# Editing a nanobody against a Methylocaldum marinum protein

The target is a conserved domain protein from Methylocaldum marinum, or possibly one domain of it: MIVFFAVFLLAGCSSKEKTTLKEALLAKFKDDSDLKDYKLDPETIADCVVSEIGNALPGFAGDPRRDQYFEAYTRFVNAKSPADAEKAVADYQHLFGSIKEARHAALSVTDHVMTCMGKGVAMAGDDKAEGN

The starting nanobody is: EVQLVESGGGLVQTGDSLRLSCAASGSLSSDVSMAWFRQAPGKQRELVARVRYDDRTKYADFAKVRFTISRDTAKQTVYLQMSSLRPEDTAVYYCAVIQDFRLYWGQGTQVTVSS

The two are predicted to dock like this:
């Protein structure tokens, strides 16, 4: 009973792993005075990054491997040094098919952050701009 | 620690061109993305263009035709070539980088386009 119920909870635990990733991202953004000066909500940016990562993952929304990917990305975000980041890449390389692909995934997080900040800024101005 | 310094702004007339430069100092990873944002008086800061570490680019709709972003990785410098400038392009232009999950902005360079 408990083991079978735990299996169903694991299938639904994608929101738990997403929440952990979001919290790790929020911790990175809390000291960003420029983000606050632009009046972008750190929570909105973190949600955007989690969504961008999720959209890049293989499989469908119910794929049980998605929780493991969110766990890997949380390790990439929480890395304390370049050496720690490389250890995280190595520990999770099996999810990405190779260490090269895992390293590319880890590096992509900063591009997702830039994309999300650009979307937040562009949405406020771009909907009303007539540049061409 | 990364510091960004924009240059190349100024007062120009409608139809003129300008080239903005942003030089990064300090330890900048070659794997970062660089972007230009702008902020017009009374408006929120908006993306103009972004260049990825692999040189792929993205532009705001107003910039797609008239502006070109490029980078010189060896000089740690990003450029924005602006052509056919309009009064609507009047803004402070900011260089931006994300490294180690921290957002770095330059101080900005003013571009003013007179009619």

The site is mostly helical. Along target residues 104 to 122, hydrophobic Leu107, Val113 and Met114 mix with polar His104, Thr110 and Asp111; Lys28, Phe29 and Asp32 lie nearby. Numbering is sequential along each chain and follows no antibody scheme. All structures and binding outcomes here are computer predictions, with nothing measured.

Each round edits the template, the best design so far.

## 1. Positions 33 and 101

The starting nanobody has no reliable pose, so its contacts are unknown. What do p.Ser33Arg in CDR1 and p.Phe101Leu in CDR3 do?

The variant ranks worse and is dropped. It also lacks a reliable pose, leaving the reason open.

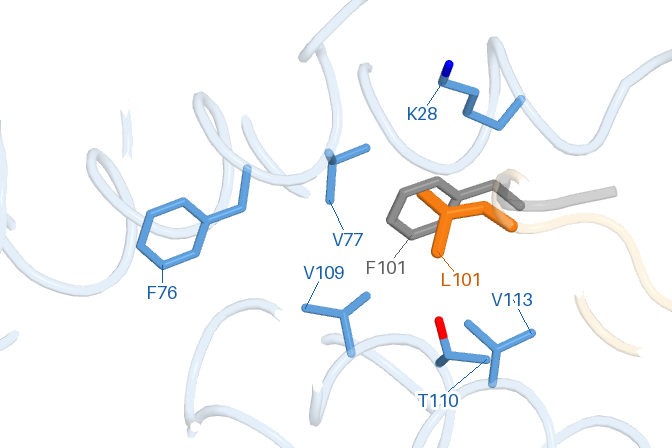
The p.Phe101Leu edit, with the old side chain gray, the new orange, and target residues including Lys28, Val77 and Val113 blue. Throughout, dashed lines are the polar contacts of just the one model drawn; the discussion ignores those that don't recur across predictions.

## 2. Position 53

With contacts still unknown, how does p.Tyr53Ile in CDR2 fare?

It ranks better and becomes the template. A pose emerges with Ile53 against target Leu107, suggesting that an aliphatic side chain suits this hydrophobic spot.

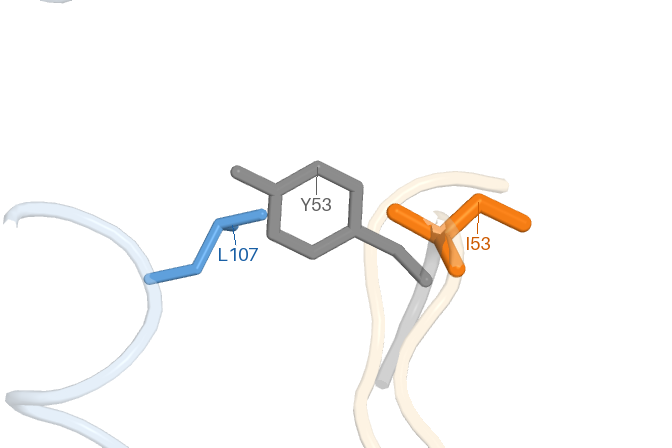
The p.Tyr53Ile edit beside target Leu107, with the old binder laid onto the new pose.

## 3. Position 98

Ile98 in CDR3 rests against target Thr110, Val113 and Met114. Does the isomer swap p.Ile98Leu matter?

It is predicted to stabilize the complex, and is kept. Leucine touches the same residues, so its shape may simply fit them better.

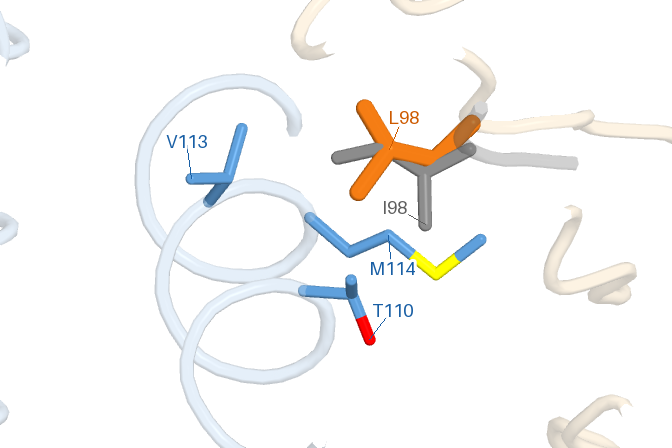
The p.Ile98Leu edit with target Thr110, Val113 and Met114.

## 4. Positions 100, 101, 103 and 104

In CDR3, Phe101 nestles among target Lys28, Phe29, Val77, Val109 and Val113, and Leu103 meets target Met114 and Met117. Asp100 and Tyr104 only graze the target. What follows from p.Asp100Pro, p.Phe101Glu, p.Leu103Pro and p.Tyr104Asp?

The design is a far poorer predicted binder and is discarded. No reliable pose remains. Charge in a hydrophobic patch and prolines constraining the loop are both plausible causes.

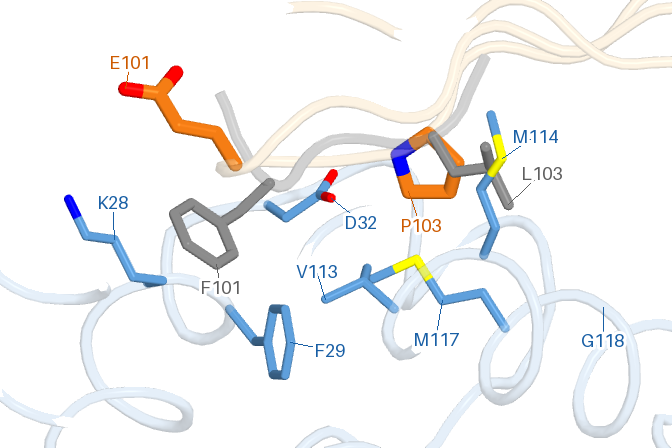
The p.Phe101Glu and p.Leu103Pro edits laid onto the earlier pose, near target Phe29, Val113, Met114 and Met117.

## 5. Positions 34 and 101

Met34 in CDR1 brushes target Met114, while Phe101 occupies its hydrophobic patch. What about p.Met34Val with p.Phe101Val?

The pair ranks far worse, so the template stays. The pose becomes uncertain; valine may be too small to replace the ring, though either edit could be responsible.

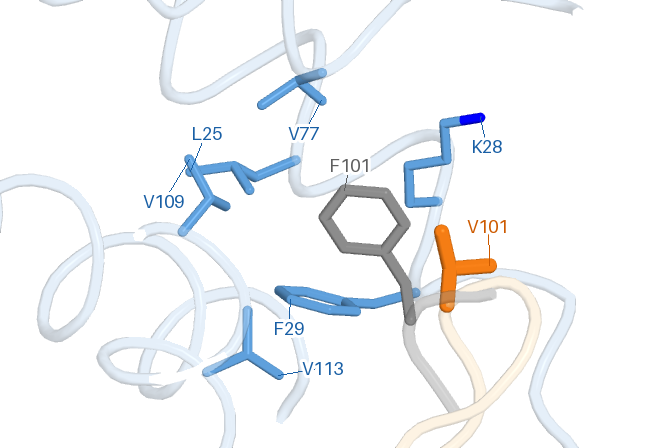
The p.Phe101Val edit laid onto the earlier pose, near target Phe29, Val77 and Val113.

## 6. Positions 31 and 56

Asp31 in CDR1 has no steady contact. Arg56 in CDR2 hydrogen-bonds to target His104 and lies near the target's positive Lys100. How do p.Asp31Asn and p.Arg56Ile fare?

The variant is predicted to bind more tightly, and both edits carry forward. Neither new residue holds a contact, and framework Arg45 leaves target Ala122. Reduced charge repulsion might help in this pose, but neither edit is tested alone.

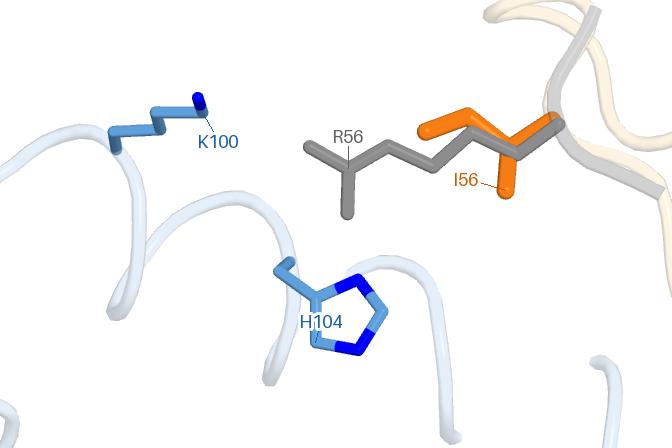
The p.Arg56Ile edit with target Lys100 and His104.

## 7. Positions 33 and 52

Ser33 hydrogen-bonds to target Thr110. Arg52 in CDR2 bonds to target His104, touches Leu107 and forms a salt bridge with Asp111. What happens with p.Ser33Arg and p.Arg52Ile?

They are predicted to destabilize the complex greatly, and are dropped. The pose shifts: Arg33 keeps Thr110 and Ile52 keeps Leu107, but neither pairs with Asp111, which may explain the cost.

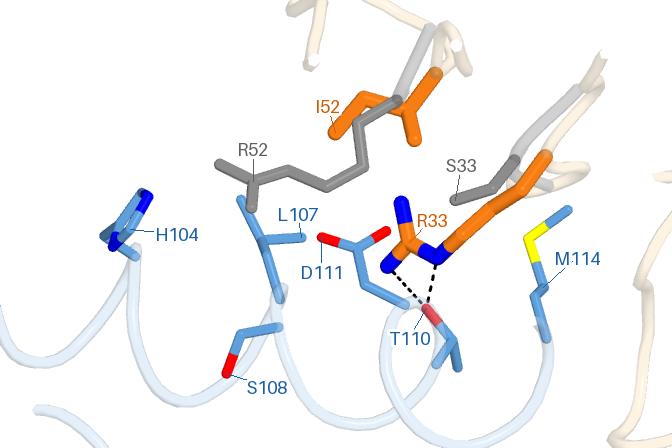
The p.Arg52Ile and p.Ser33Arg edits with target His104, Leu107, Thr110 and Asp111.

## 8. Positions 33 and 100

Ser33 still bonds to target Thr110, and binder Asp100 has no steady partner. What of p.Ser33Arg with p.Asp100Asn?

This design ranks far worse and is set aside. It has no dependable pose; crowding between binder Arg33 and Arg52 is one guess at why.

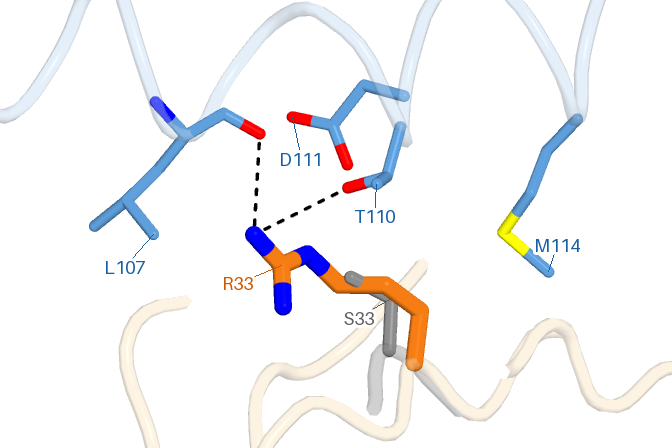
The p.Ser33Arg edit with target Leu107, Thr110, Asp111 and Met114.

## 9. Positions 33, 52, 58 and 104

Ser33 and Arg52 hold their polar contacts, Lys58 in CDR2 has no steady partner, and Tyr104 grazes target Asp34. How do p.Ser33Arg, p.Arg52Ile, p.Lys58Glu and p.Tyr104His do together?

They give a better predicted binder, the new template. Arg33 now forms a salt bridge with target Asp111, while binder Arg50 loses its own. Arg33 and Asn31 bond to the backbone of target Leu107, Asn31 also bonds to Thr110, and Ile52 lies against Asp111.

Only the edits at 58 and 104 separate this design from round 7. Neither new residue holds a contact, so one or both probably act indirectly.

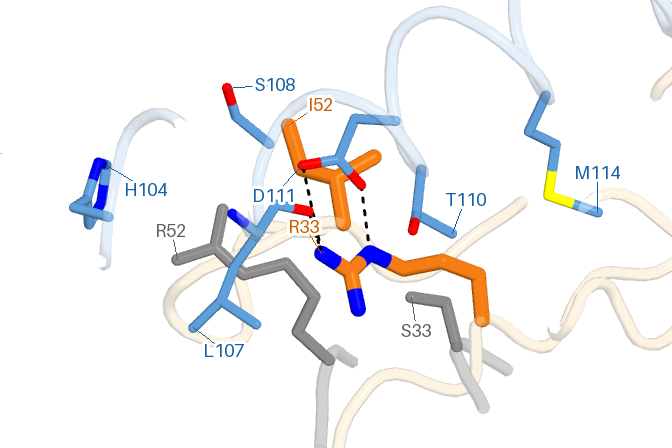
The p.Ser33Arg and p.Arg52Ile edits with target Leu107, Thr110 and Asp111.

## 10. Positions 34, 53, 99 and 100

Ile53 touches target His104, Leu107 and Asp111; binder Met34, Gln99 and Asp100 lack steady contacts. What comes of p.Met34Trp, p.Ile53Leu, p.Gln99Asn and p.Asp100Asn?

The ranking is essentially unchanged, and the template stays. Leu53 packs similarly and keeps a backbone hydrogen bond to Asp111, while gains and losses elsewhere may cancel.

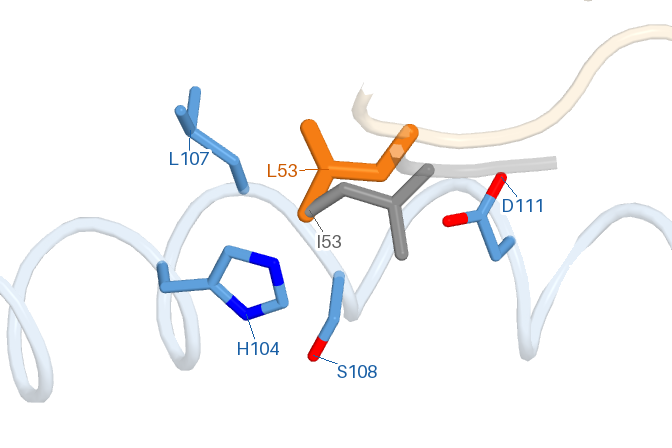
The p.Ile53Leu edit with target His104, Leu107, Ser108 and Asp111.

## 11. Position 98

Leu98 sits against target Thr110, Val113 and Met114. What does the aromatic ring of p.Leu98Phe bring?

Predicted binding is much weaker, so leucine stays. The ring additionally reaches target Met117, but binder Asn31 loses its hold on Leu107 and Thr110. The bulk may lever CDR1 away.

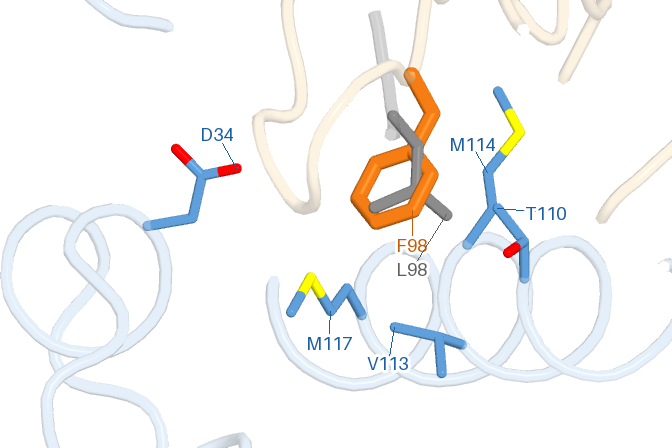
The p.Leu98Phe edit with target Thr110, Val113, Met114 and Met117.

## 12. Positions 32 and 56

Neither Val32 in CDR1 nor Ile56 steadily touches the target. Do p.Val32Asn and the reversion p.Ile56Arg make a difference?

The pair ranks better and is kept. Neither residue gains a contact, though binder Leu103 replaces Ala35 against target Met114. The contacts leave the gain unexplained, but arginine at 56 is evidently no fixed liability.

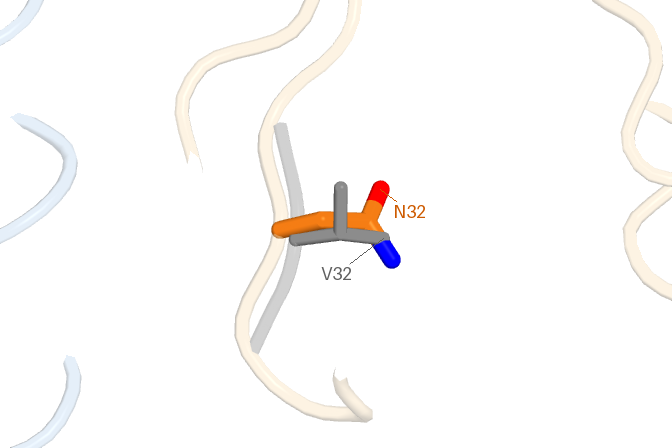
The p.Val32Asn edit, with no target residue close enough to draw.

## 13. Position 35

Ala35 in CDR1 only brushes target Met114. How does p.Ala35Thr fare?

It ranks far worse and is dropped. Threonine brushes the same residue, yet binder Asn31 loses its hydrogen bonds and Arg50 leaves Met114. The branched side chain may disturb its neighbours.

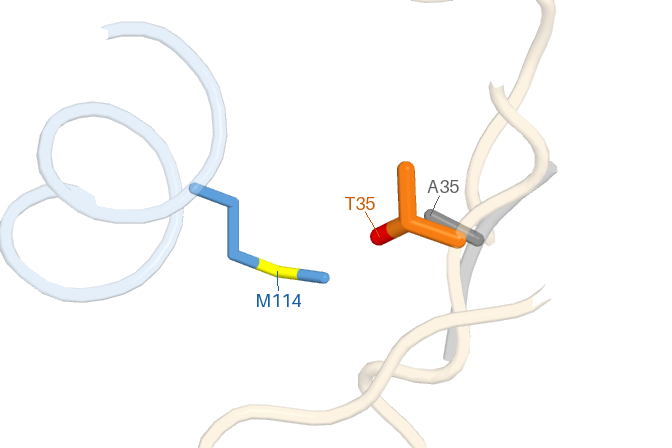
The p.Ala35Thr edit beside target Met114, with the old binder laid onto the new pose.

## 14. Position 98

Leu98 still meets target Thr110, Val113 and Met114. What about a flexible replacement, p.Leu98Met?

It is predicted to destabilize the complex greatly, so the template stands. Methionine keeps the same partners, while binder Ala35 replaces Arg50 against Met114. These contacts explain little; leucine's exact shape may matter.

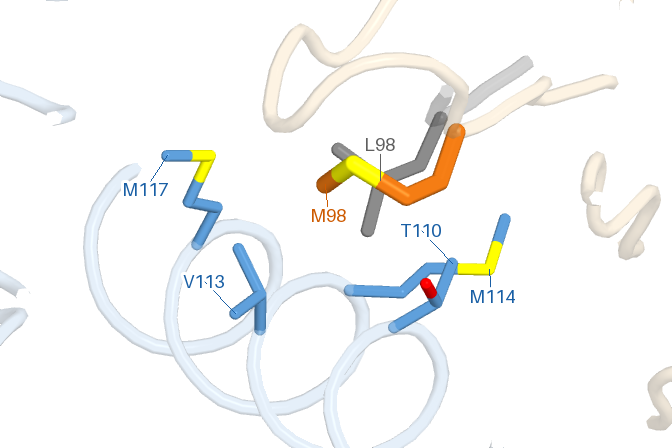
The p.Leu98Met edit with target Thr110, Val113, Met114 and Met117.

## 15. Positions 53 and 54

Ile53 lies across target His104, Leu107, Ser108 and Asp111, and binder Asp54 hydrogen-bonds to that histidine. What follows from p.Ile53Asp and p.Asp54Asn?

The variant is predicted to bind far more weakly and is discarded. Both positions lose their contacts, although Arg56 now bonds to target His104. Asp53 probably sacrifices hydrophobic packing and may repel Asp111, but the edits are not separated.

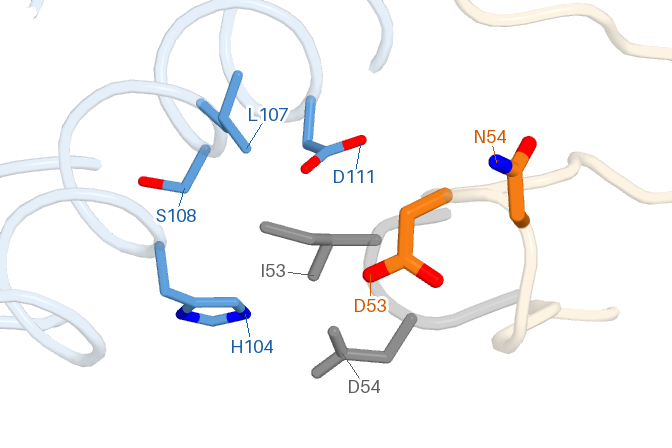
The p.Ile53Asp and p.Asp54Asn edits with target His104, Leu107, Ser108 and Asp111.

## 16. Positions 102 and 103

Arg102 in CDR3 forms a salt bridge with target Asp32 and bonds to the backbone of Lys28. Leu103 covers target Met114 and Met117. What do p.Arg102Leu and p.Leu103Glu do?

They make a far poorer predicted binder and are dropped. The pose becomes unreliable, plausibly because a charge pair is removed and an acid faces methionines.

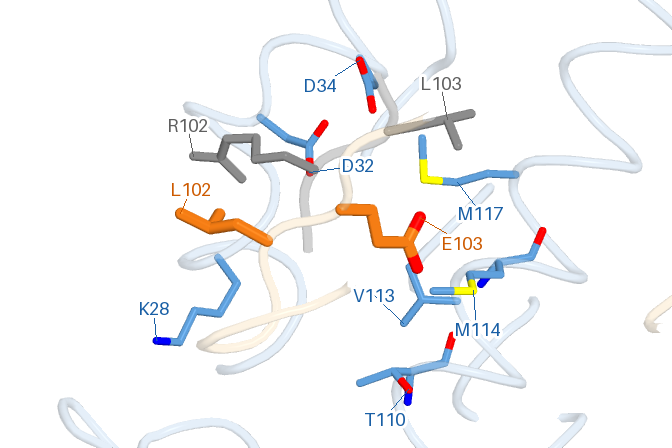
The p.Leu103Glu and p.Arg102Leu edits with target Lys28, Asp32, Met114 and Met117.

## What the predictions favor

The best design comes from round 12 and ranks far better than the start, with a confidently predicted interface. It carries p.Asp31Asn, p.Val32Asn, p.Ser33Arg, p.Arg52Ile, p.Tyr53Ile, p.Lys58Glu, p.Ile98Leu and p.Tyr104His.

Its sequence is: EVQLVESGGGLVQTGDSLRLSCAASGSLSSNNRMAWFRQAPGKQRELVARVIIDDRTEYADFAKVRFTISRDTAKQTVYLQMSSLRPEDTAVYYCAVLQDFRLHWGQGTQVTVSS

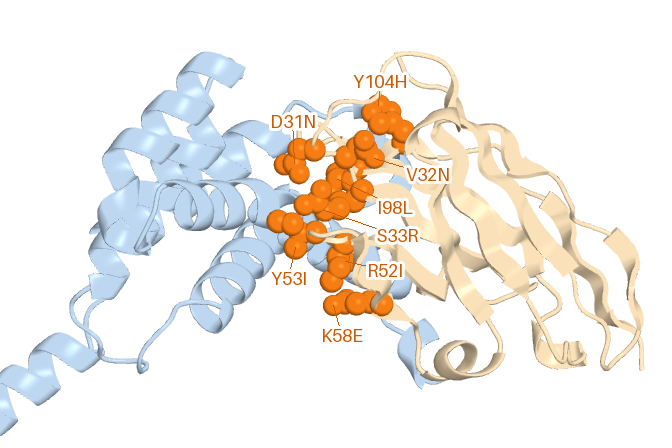
The final complex, with the target pale blue, the binder pale orange and side chains that differ from the start as orange spheres.

The predictions favor a hydrophobic centre: binder Leu98 against target Val113 and Met114, Phe101 against Phe29 and Val77, Leu103 on the methionines, and an aliphatic residue at 53 on Leu107. Framework Phe37 and Trp105 extend the packing to target Val121.

Around this centre they favor polar partners: binder Asn31 for target Thr110, Asp54 for His104, Arg102 for Asp32, and Arg33 for Asp111. Arg33 depends on context, appearing in an improved design only alongside the edits at 52, 58 and 104.

They disfavor isoleucine, phenylalanine or methionine in place of Leu98, and threonine at 35. Less certainly, since these edits come in groups, they argue against shrinking Phe101 or placing acids at binder positions 53, 101 and 103.